The nanobody covers a patch of short helices and proline-rich loops on a PrcB C-terminal domain-containing protein from Gammaproteobacteria. The surface is largely hydrophobic, with a few acidic side chains around it. All structures here are predictions, and every outcome is computed from the modelled interface rather than measured.

Target sequence: MKKTLRYLTLCALLPATPIQAGDFKVLQLQYIMPHEYPWVNVITTEADWGNFYYNELLPANGINCHFPTESPFEQDNPCLTGPPDVNFKTSQVIVGGLGLKPSSGFQAMVADVDTTQPADLVVNIIDGAPSDECILLPVISLEMMTLVVEKSDKPVKVNVQNATLHCETDGALSNY

Starting nanobody: EVQLVESGGGLVQAGGSLRLSCVASGITISNRPMAWYRQPPGNERDWVATIYFDYTHYADSVKGRFTVSRDNAKNTLYLQMNSLEPEDTATYYCWDYKTRIWGQGTLVTVSS

Co-folded model of the target and the binder:
């Protein structure tokens, strides 16, 4: 059985003023980009969204979208599924990750998207690191987050706040 | 509402050419996986061609004679059919893989 990971309570990490949230939606993509370092890519057009999916994401996961065949393509094929639909007249996509992590137990989450800053659209990320008492697999791990946000001319700035994820007495991650 | 409307069918002599159009509404066809199918009289629908992103694929029976393309500004998918044969006689349909919507079809008749 997979263990359920828990998120930290965010109240102590937020600024004193209320954040006027731009609404955001998390898209779940079947694949991730294997970038070793923190990264962000802001996608503002349908053409760039297609290019990311077909020329970056799928190839990075070993998927070749050439299918010479006599028969119809299967509908479960990611090449025929395509990226999730996004309305680029009103929205943009922010995709990124925190790079390689040295073990299991790391968990990133989006705390909010702050549209109130005059210079930037700010994405606030919590980087949850496992505490020292956790029993961890010594394996490299990666995460990628894909957000749909309101279209903006502002540059995107990503702020990362560190937080500690606590485990149960047997080293498993616990509920908060 | 998603709609696909095919046009450009008609009667053509063997060896001739024809271009079919599929105008989409309710979706943006740019990069989108789409296909042409055809249904010969009294038979099931057969796959003809698929386009997605910059890739195209063709059934062996039409390879080298048919070309699928799109005009993103007109939100229109095309099928250019050259060197037509009587066996190409069919109702041609536009297909959207994501919504699983068919168009109404356009009849192509190739006479000997």
């Amino acid at each position: 059985m997979k263990k359920t990971l828990r998120y930290l309570t965010l109240c102590a990490l937020l600024p004193a003023t209320p954040i006027q949230a731009g609404d955001f939606k998390v898209l779940q993509l079947q694949y991730i980009m294997p970038h070793e370092y923190p990264w962000v890519n802001v996608i503002t057009t349908e053409a760039d969204w297609g290019n990311f999916y077909y020329n970056e994401l799928l190839p990075a996961n070993g998927i070749n979208c050439h299918f010479p065949t006599e028969s119809p393509f299967e509908q479960d094929n990611p090449c025929l599924t395509g990226p999730p639909d996004v309305n680029f007249k009103t929205s943009q996509v922010i995709v990124g990750g925190l790079g390689l992590k040295p073990s299991s137990g790391f968990q990133a989450m989006v705390a909010d998207v702050d549209t109130t800053q005059p210079a930037d659209l700010v994405v606030n990320i919590i980087d949850g690191a496992p505490s020292d008492e956790c029993i961890l697999l010594p394996v490299i791990s990666l995460e990628m987050m894909t957000l749909v946000v309101e279209k903006s001319d502002k540059p995107v700035k990503v702020n990362v706040q560190n937080a500690t994820l606590h485990c149960e007495t047997d080293g498993a991650l616990s509920n908060y | 509402e998603v709609q696909l409307v095919e046009s450009g069918g008609g009667l053509v002599q063997a060896g001739g050419s024809l271009r079919l159009s599929c105008v989409a509404s309710g979706i943006t066809i740019s990069n989108r996986p789409m296909a042409w199918y055809r249904q010969p009289p009294g038979n099931e629908r057969d796959w003809v061609a698929t386009i997605y992103f910059d890739y195209t694929h063709y059934a062996d029976s039409v390879k080298g004679r048919f070309t699928v393309s799109r005009d993103n500004a007109k939100n229109t998918l095309y099928l250019q059919m050259n060197s037509l044969e009587p066996e190409d006689t069919a109702t041609y349909y536009c297909w959207d893989y994501k919504t699983r919507i068919w168009g109404q079809g356009t009849l192509v008749t190739v006479s000997s």

Numbering runs sequentially along each chain, not by an antibody scheme, and all replacements are in the binder. In the starting design, which is the first lead, CDR2 lies against target G50–N55 and C65–P68, while framework Y37 and W47 rest on target P72. Binder R32 and K98 both form salt bridges with target D85.

Variant P33→V/Y55→W/Y97→E/R100→E gives a large loss in predicted affinity. In the lead, binder P33 and Y97 sit against target L80, Y55 against target C65 and H66, and R100 hydrogen-bonds to target Q75. The variant has no reliable pose, but a carboxylate beside a leucine, on an already acidic target, is a plausible liability.

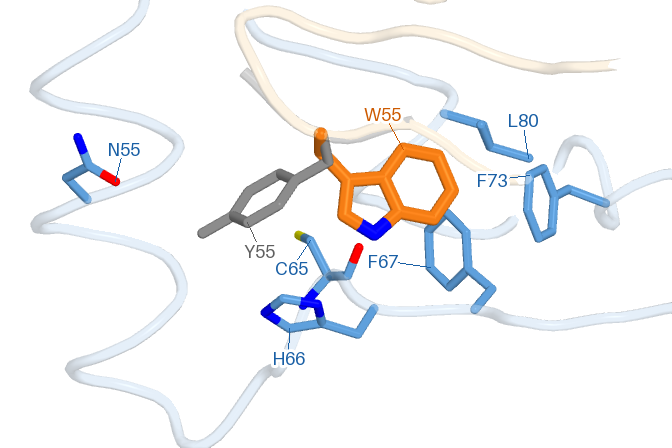
Y55→W laid onto the earlier pose near target N55, C65 and H66, with the old side chain gray, the new one orange and target residues blue. Dashes in these pictures mark polar contacts in a single prediction; a bond that most other predictions lack is treated as absent in the text.

Relative to the current lead, Y52→W/F53→I/Y97→L/R100→Q seems to strongly disfavor complex formation in the model. No trustworthy placement emerges. Binder Y52 lay among target Y54, C65, C79 and L80, where tryptophan may be too bulky, and isoleucine may not reproduce the flat contact of F53 with the target helix.

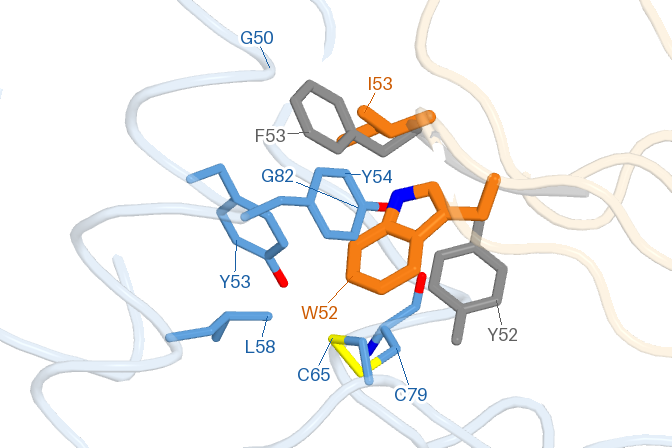
Y52→W and F53→I laid onto the earlier pose near target G50, Y54, C65 and C79.

Honestly, the R32→Y/Y52→G/D54→G/Y55→G mutant looks like a big step backward in the predictions. It gives up a salt bridge to target D85 and both CDR2 tyrosines, and its position is unresolved. The glycines probably loosen the loop too.

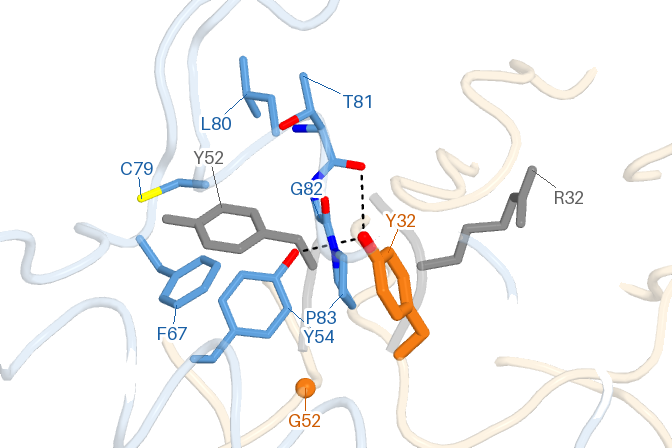
R32→Y and Y52→G with target Y54, C79, L80 and P83.

Variant Y52→I/H57→N/W95→Y brings a predicted affinity gain and becomes the current lead. Binder I52 gives up the tyrosine's hydrogen bond to target C65, but keeps target Y54, C79 and L80 and adds P68. N57 hydrogen-bonds to the backbone of target P68. Where W95 only grazed target Q75, Y95 rests on target P72 and bonds to its backbone. Smaller side chains may seat better here, though the credit cannot be divided.

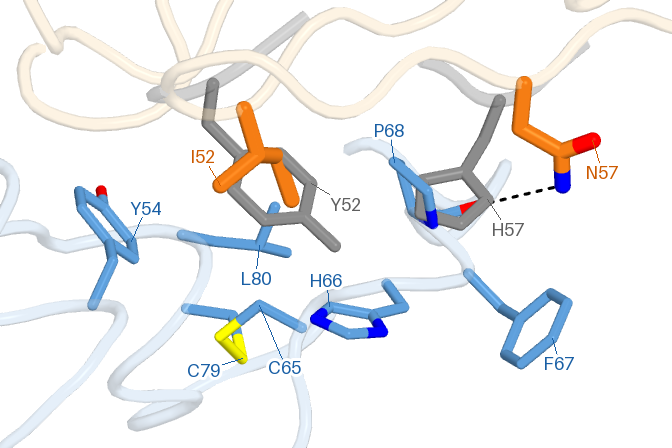
Y52→I and H57→N with target Y54, P68, C79 and L80.

Against this lead, R32→K/I52→K/F53→G/K98→R is predicted to heavily disfavor binding. The complex cannot be modelled with confidence. Both partners of target D85 stay positive, so the likelier costs are a charge in the hydrophobic site at 52 and the missing ring at 53.

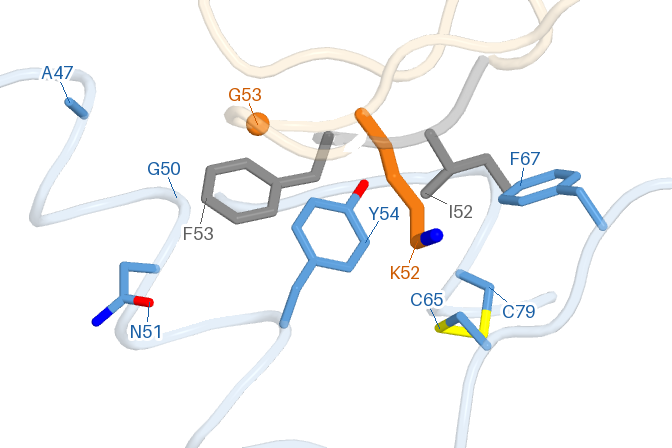
I52→K and F53→G with target G50, N51, Y54 and C79.

The N31→D/R32→Q/T50→I/Y95→I mutant looks like a major setback for predicted binding, with no dependable pose. Binder N31 had hydrogen-bonded to target E46, which aspartate may repel. Glutamine cannot form a salt bridge with target D85, and the isoleucines lack hydroxyls where T50 and Y95 bonded to the backbone of target T69 and P72.

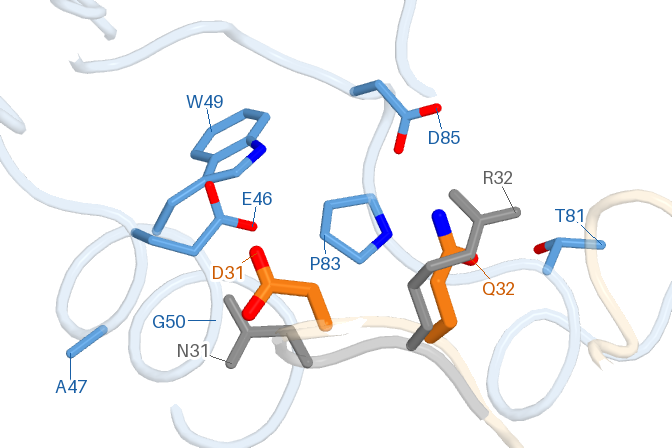
N31→D and R32→Q laid onto the earlier pose near target E46, P83 and D85.

Variant R32→K/I52→K/D54→S/Y55→R shows a steep drop in predicted affinity, and its docking is uncertain. Binder D54 had no lasting contact, so suspicion falls more on the lysine at 52 and on losing the Y55 ring from target C65, H66 and P68.

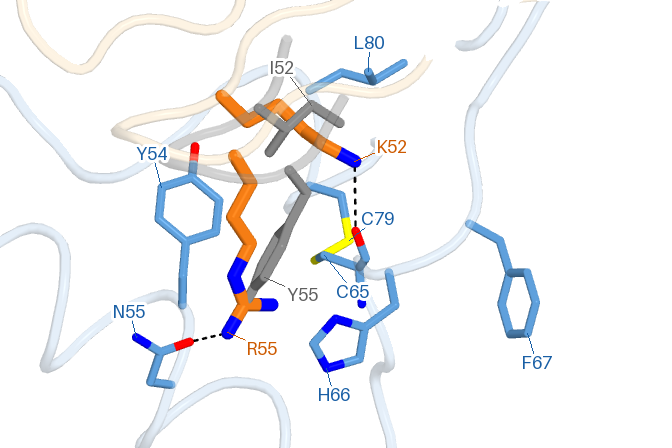
I52→K and Y55→R with target Y54, C65, H66 and C79.

Compared with the current lead, N31→I/F53→Y/Y55→W/R100→Y seems to favor the modelled complex, and all four are carried forward. Binder I31 trades hydrogen bonds to target E46 for packing against target E46, G50 and P83. W55 likewise drops hydrogen bonds to target N55 and H66, and lies on target Y54, C65 and H66. Y53 keeps the phenylalanine's contacts, while position 100 remains marginal. Extra nonpolar contact may explain the gain. W55 also appeared in the first variant, so that loss likely came from its companions or context.

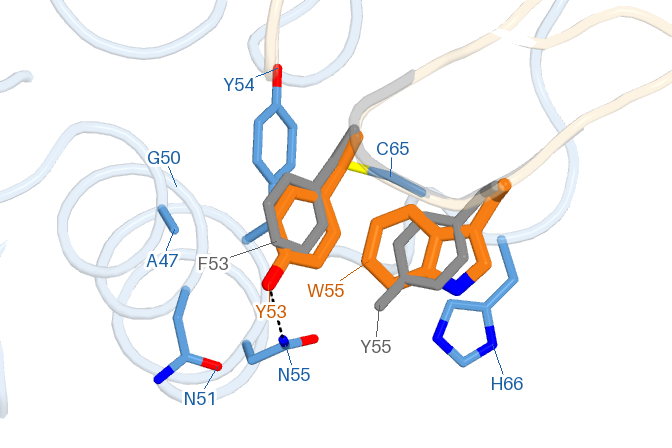
Y55→W and F53→Y with target G50, N51, Y54, C65 and H66.

The I52→F/W55→G/Y95→W/K98→R mutant looks like a long step backward in the model. Binder F52 no longer reaches target Y54 or C79, and G55 makes no stable contact. W95 keeps the backbone bond to target P72 and R98 the salt bridge to target D85, which points toward the thinned CDR2 packing.

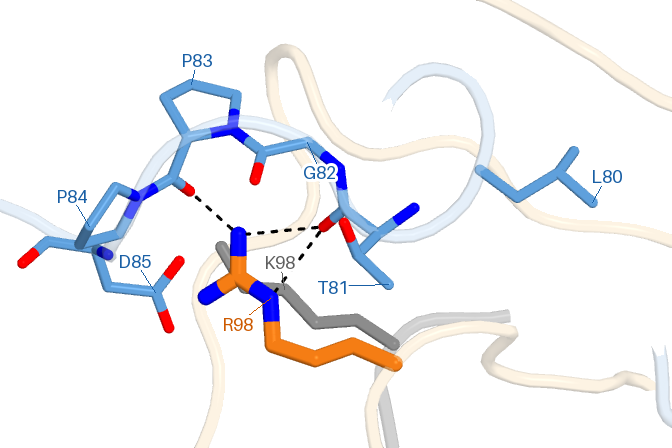
K98→R with target T81, P83 and D85.

Variant S30→Y/W55→A/Y95→F gives a loss in predicted affinity. Binder Y30 gains contact with target E46 and A47, but A55 touches only target F67, and F95 lacks the hydroxyl to bond with target P72. Binder Y37 and T50 also lose hydrogen bonds to the target backbone. The added CDR1 contact apparently cannot compensate.

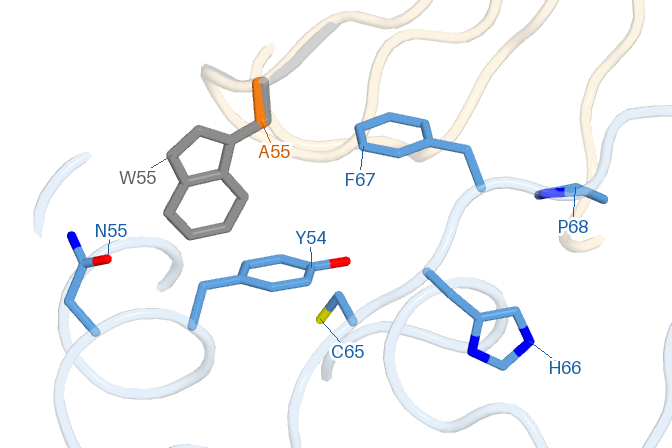
W55→A with target Y54, C65, H66 and F67.

Relative to the current lead, I31→Y/N57→L/K98→V/Y100→F seems to sharply disfavor the predicted complex. No firm pose is found. Valine cannot replace the bonds from binder K98 to target D85 and the backbone of target T81 and P83, and tyrosine may crowd the space I31 filled.

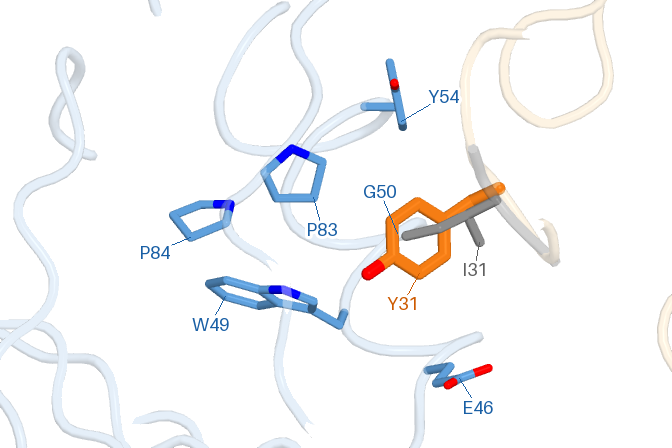
I31→Y with target E46, G50 and P83.

Frankly, the I31→A/W55→L/K98→M/Y100→F mutant also looks far worse in the predictions, without a settled placement. Methionine has roughly lysine's length but no charge for target D85, while the smaller residues at 31 and 55 probably cover less surface.

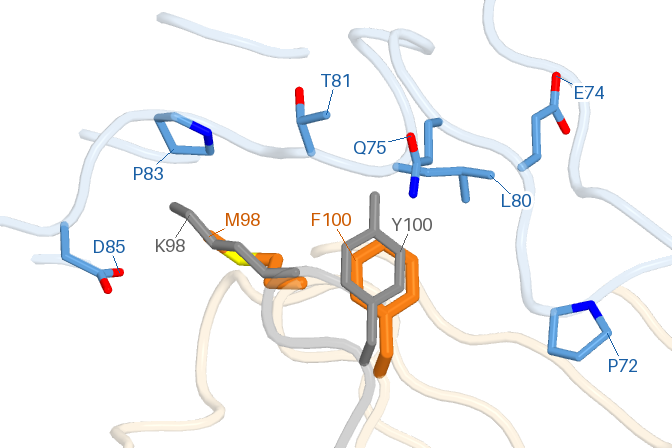
K98→M and Y100→F with target Q75, T81, P83 and D85.

Variant I52→F/Y53→F/Y95→W gives a large predicted affinity loss. Binder F53 keeps the same helix contacts, but F52 loses target P68 and L80 while gaining C65. W95 comes away from the target, and framework contacts around target E70–F73 rearrange. The larger residues at 52 and 95 may push the binder out of register.

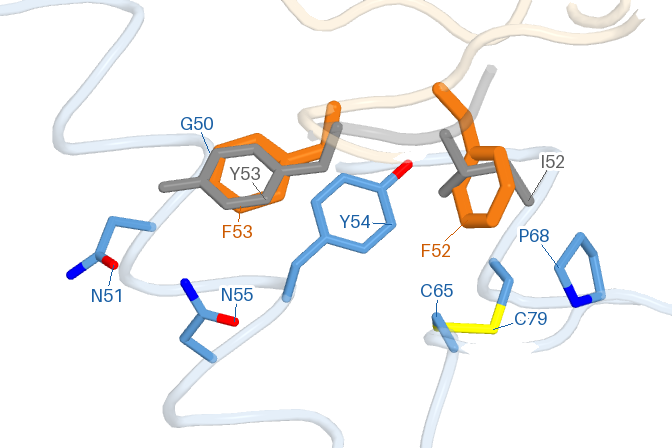
I52→F and Y53→F with target N51, Y54, C65 and C79.

Next to the current lead, S30→V/I31→L/T50→G/Y97→R seems to strongly disfavor binding in the model. Binder V30 packs against target E46, but L31 leaves target E46 and P83, and G50 loses the backbone bond to target T69. R97 keeps target L80 and adds hydrogen bonds to target T69 and S71. These contacts do not clearly explain so large a drop.

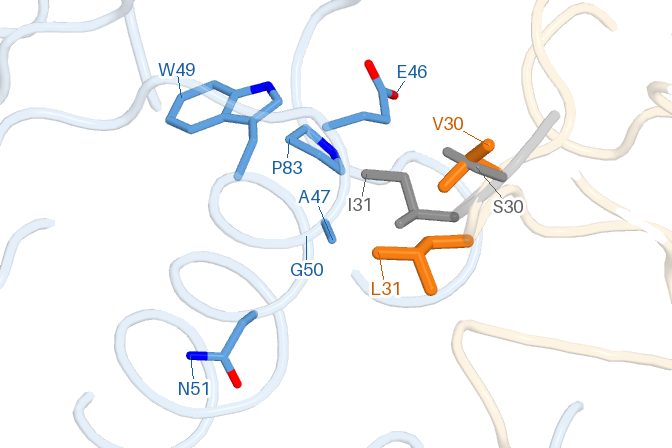
I31→L and S30→V with target E46, A47, G50 and P83.

Honestly, the S30→P/Y53→F/T99→N/Y100→R mutant looks like an improvement in predicted binding, and it becomes the current lead. Binder P30 packs against target E46, which S30 only brushed, and T28 gains a hydrogen bond to that glutamate. F53 holds the same contacts, while N99 and R100 make little or none. Proline may steady CDR1, but bonds to the backbone of target T69, E70 and T81 disappear, so the explanation is incomplete.

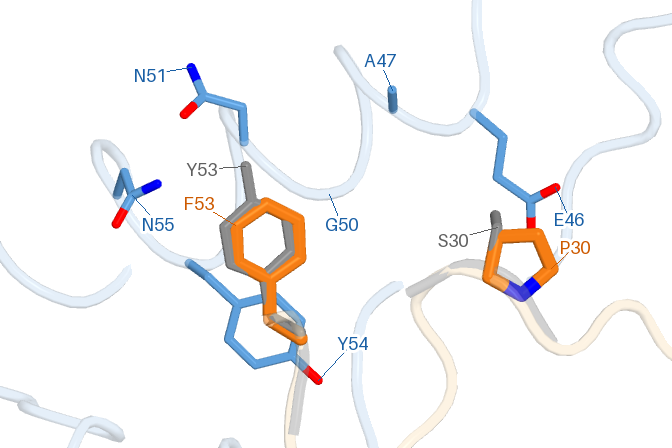
Y53→F and S30→P with target E46, G50, N51 and Y54.

Variant T28→K/F53→L/Y97→W/K98→L shows a severe loss in predicted affinity. Binder K28 touches target E46 without the hydrogen bond, and L53 keeps target Y54 but loses G50 and N51. L98 forfeits the salt bridge to target D85 and the backbone bond to target P83. W97 matches the tyrosine's contacts, making it a less likely cause.

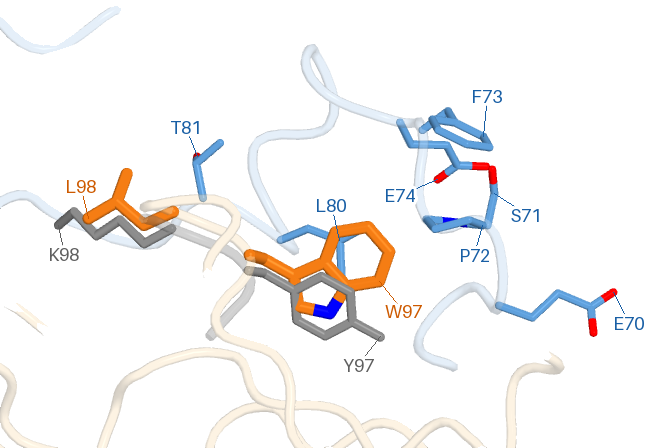
Y97→W and K98→L with target S71, P72, L80 and T81.

Relative to the current lead, I52→K/F53→G/W55→R/R100→K is expected to greatly disfavor complex formation. The model offers no credible pose. All three CDR2 hydrophobes that met target Y54 are gone, and two become charges that are probably costly to bury.

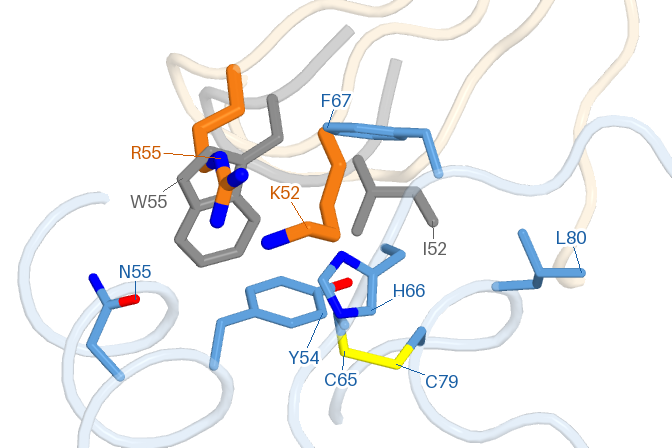
I52→K and W55→R with target Y54, C65, H66 and C79.

The best design overall is the S30→P/Y53→F/T99→N/Y100→R variant. It has a confidently modelled interface and far better predicted binding than the start, from which it differs by S30→P/N31→I/Y52→I/Y55→W/H57→N/W95→Y/T99→N.

Final nanobody: EVQLVESGGGLVQAGGSLRLSCVASGITIPIRPMAWYRQPPGNERDWVATIIFDWTNYADSVKGRFTVSRDNAKNTLYLQMNSLEPEDTATYYCYDYKNRIWGQGTLVTVSS

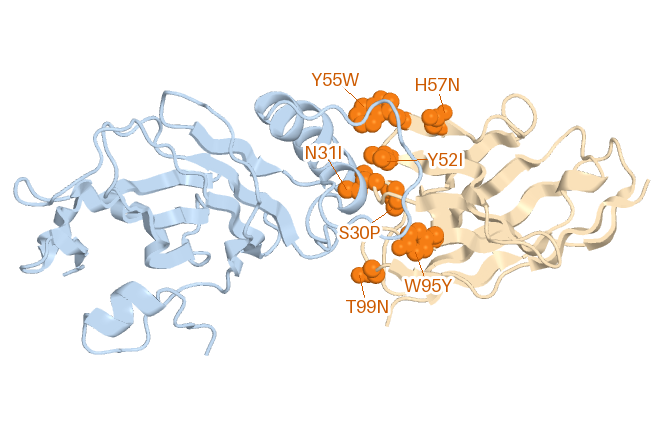
The whole final complex, with the target pale blue, the binder pale orange and side chains that differ from the start as orange spheres.

Every variant combines replacements, so preferences at single positions are inferences. The predictions favor a hydrophobic CDR2 around target Y54: isoleucine at 52, phenylalanine or tyrosine at 53, and a large aromatic at 55. They also favor small polar groups that reach the target's loop backbone, with binder N57 at target P68 and the Y95 hydroxyl at target P72. Binder Y97 covers target L80, P30 and I31 pack beside target E46, and R32 and K98 supply positive charge for target D85. Positions 99 and 100 contribute little direct contact.

The predictions argue against lysine or a return to an aromatic at 52, against glycine or aliphatic residues at 53 and 55, and against removing the charges that face target D85.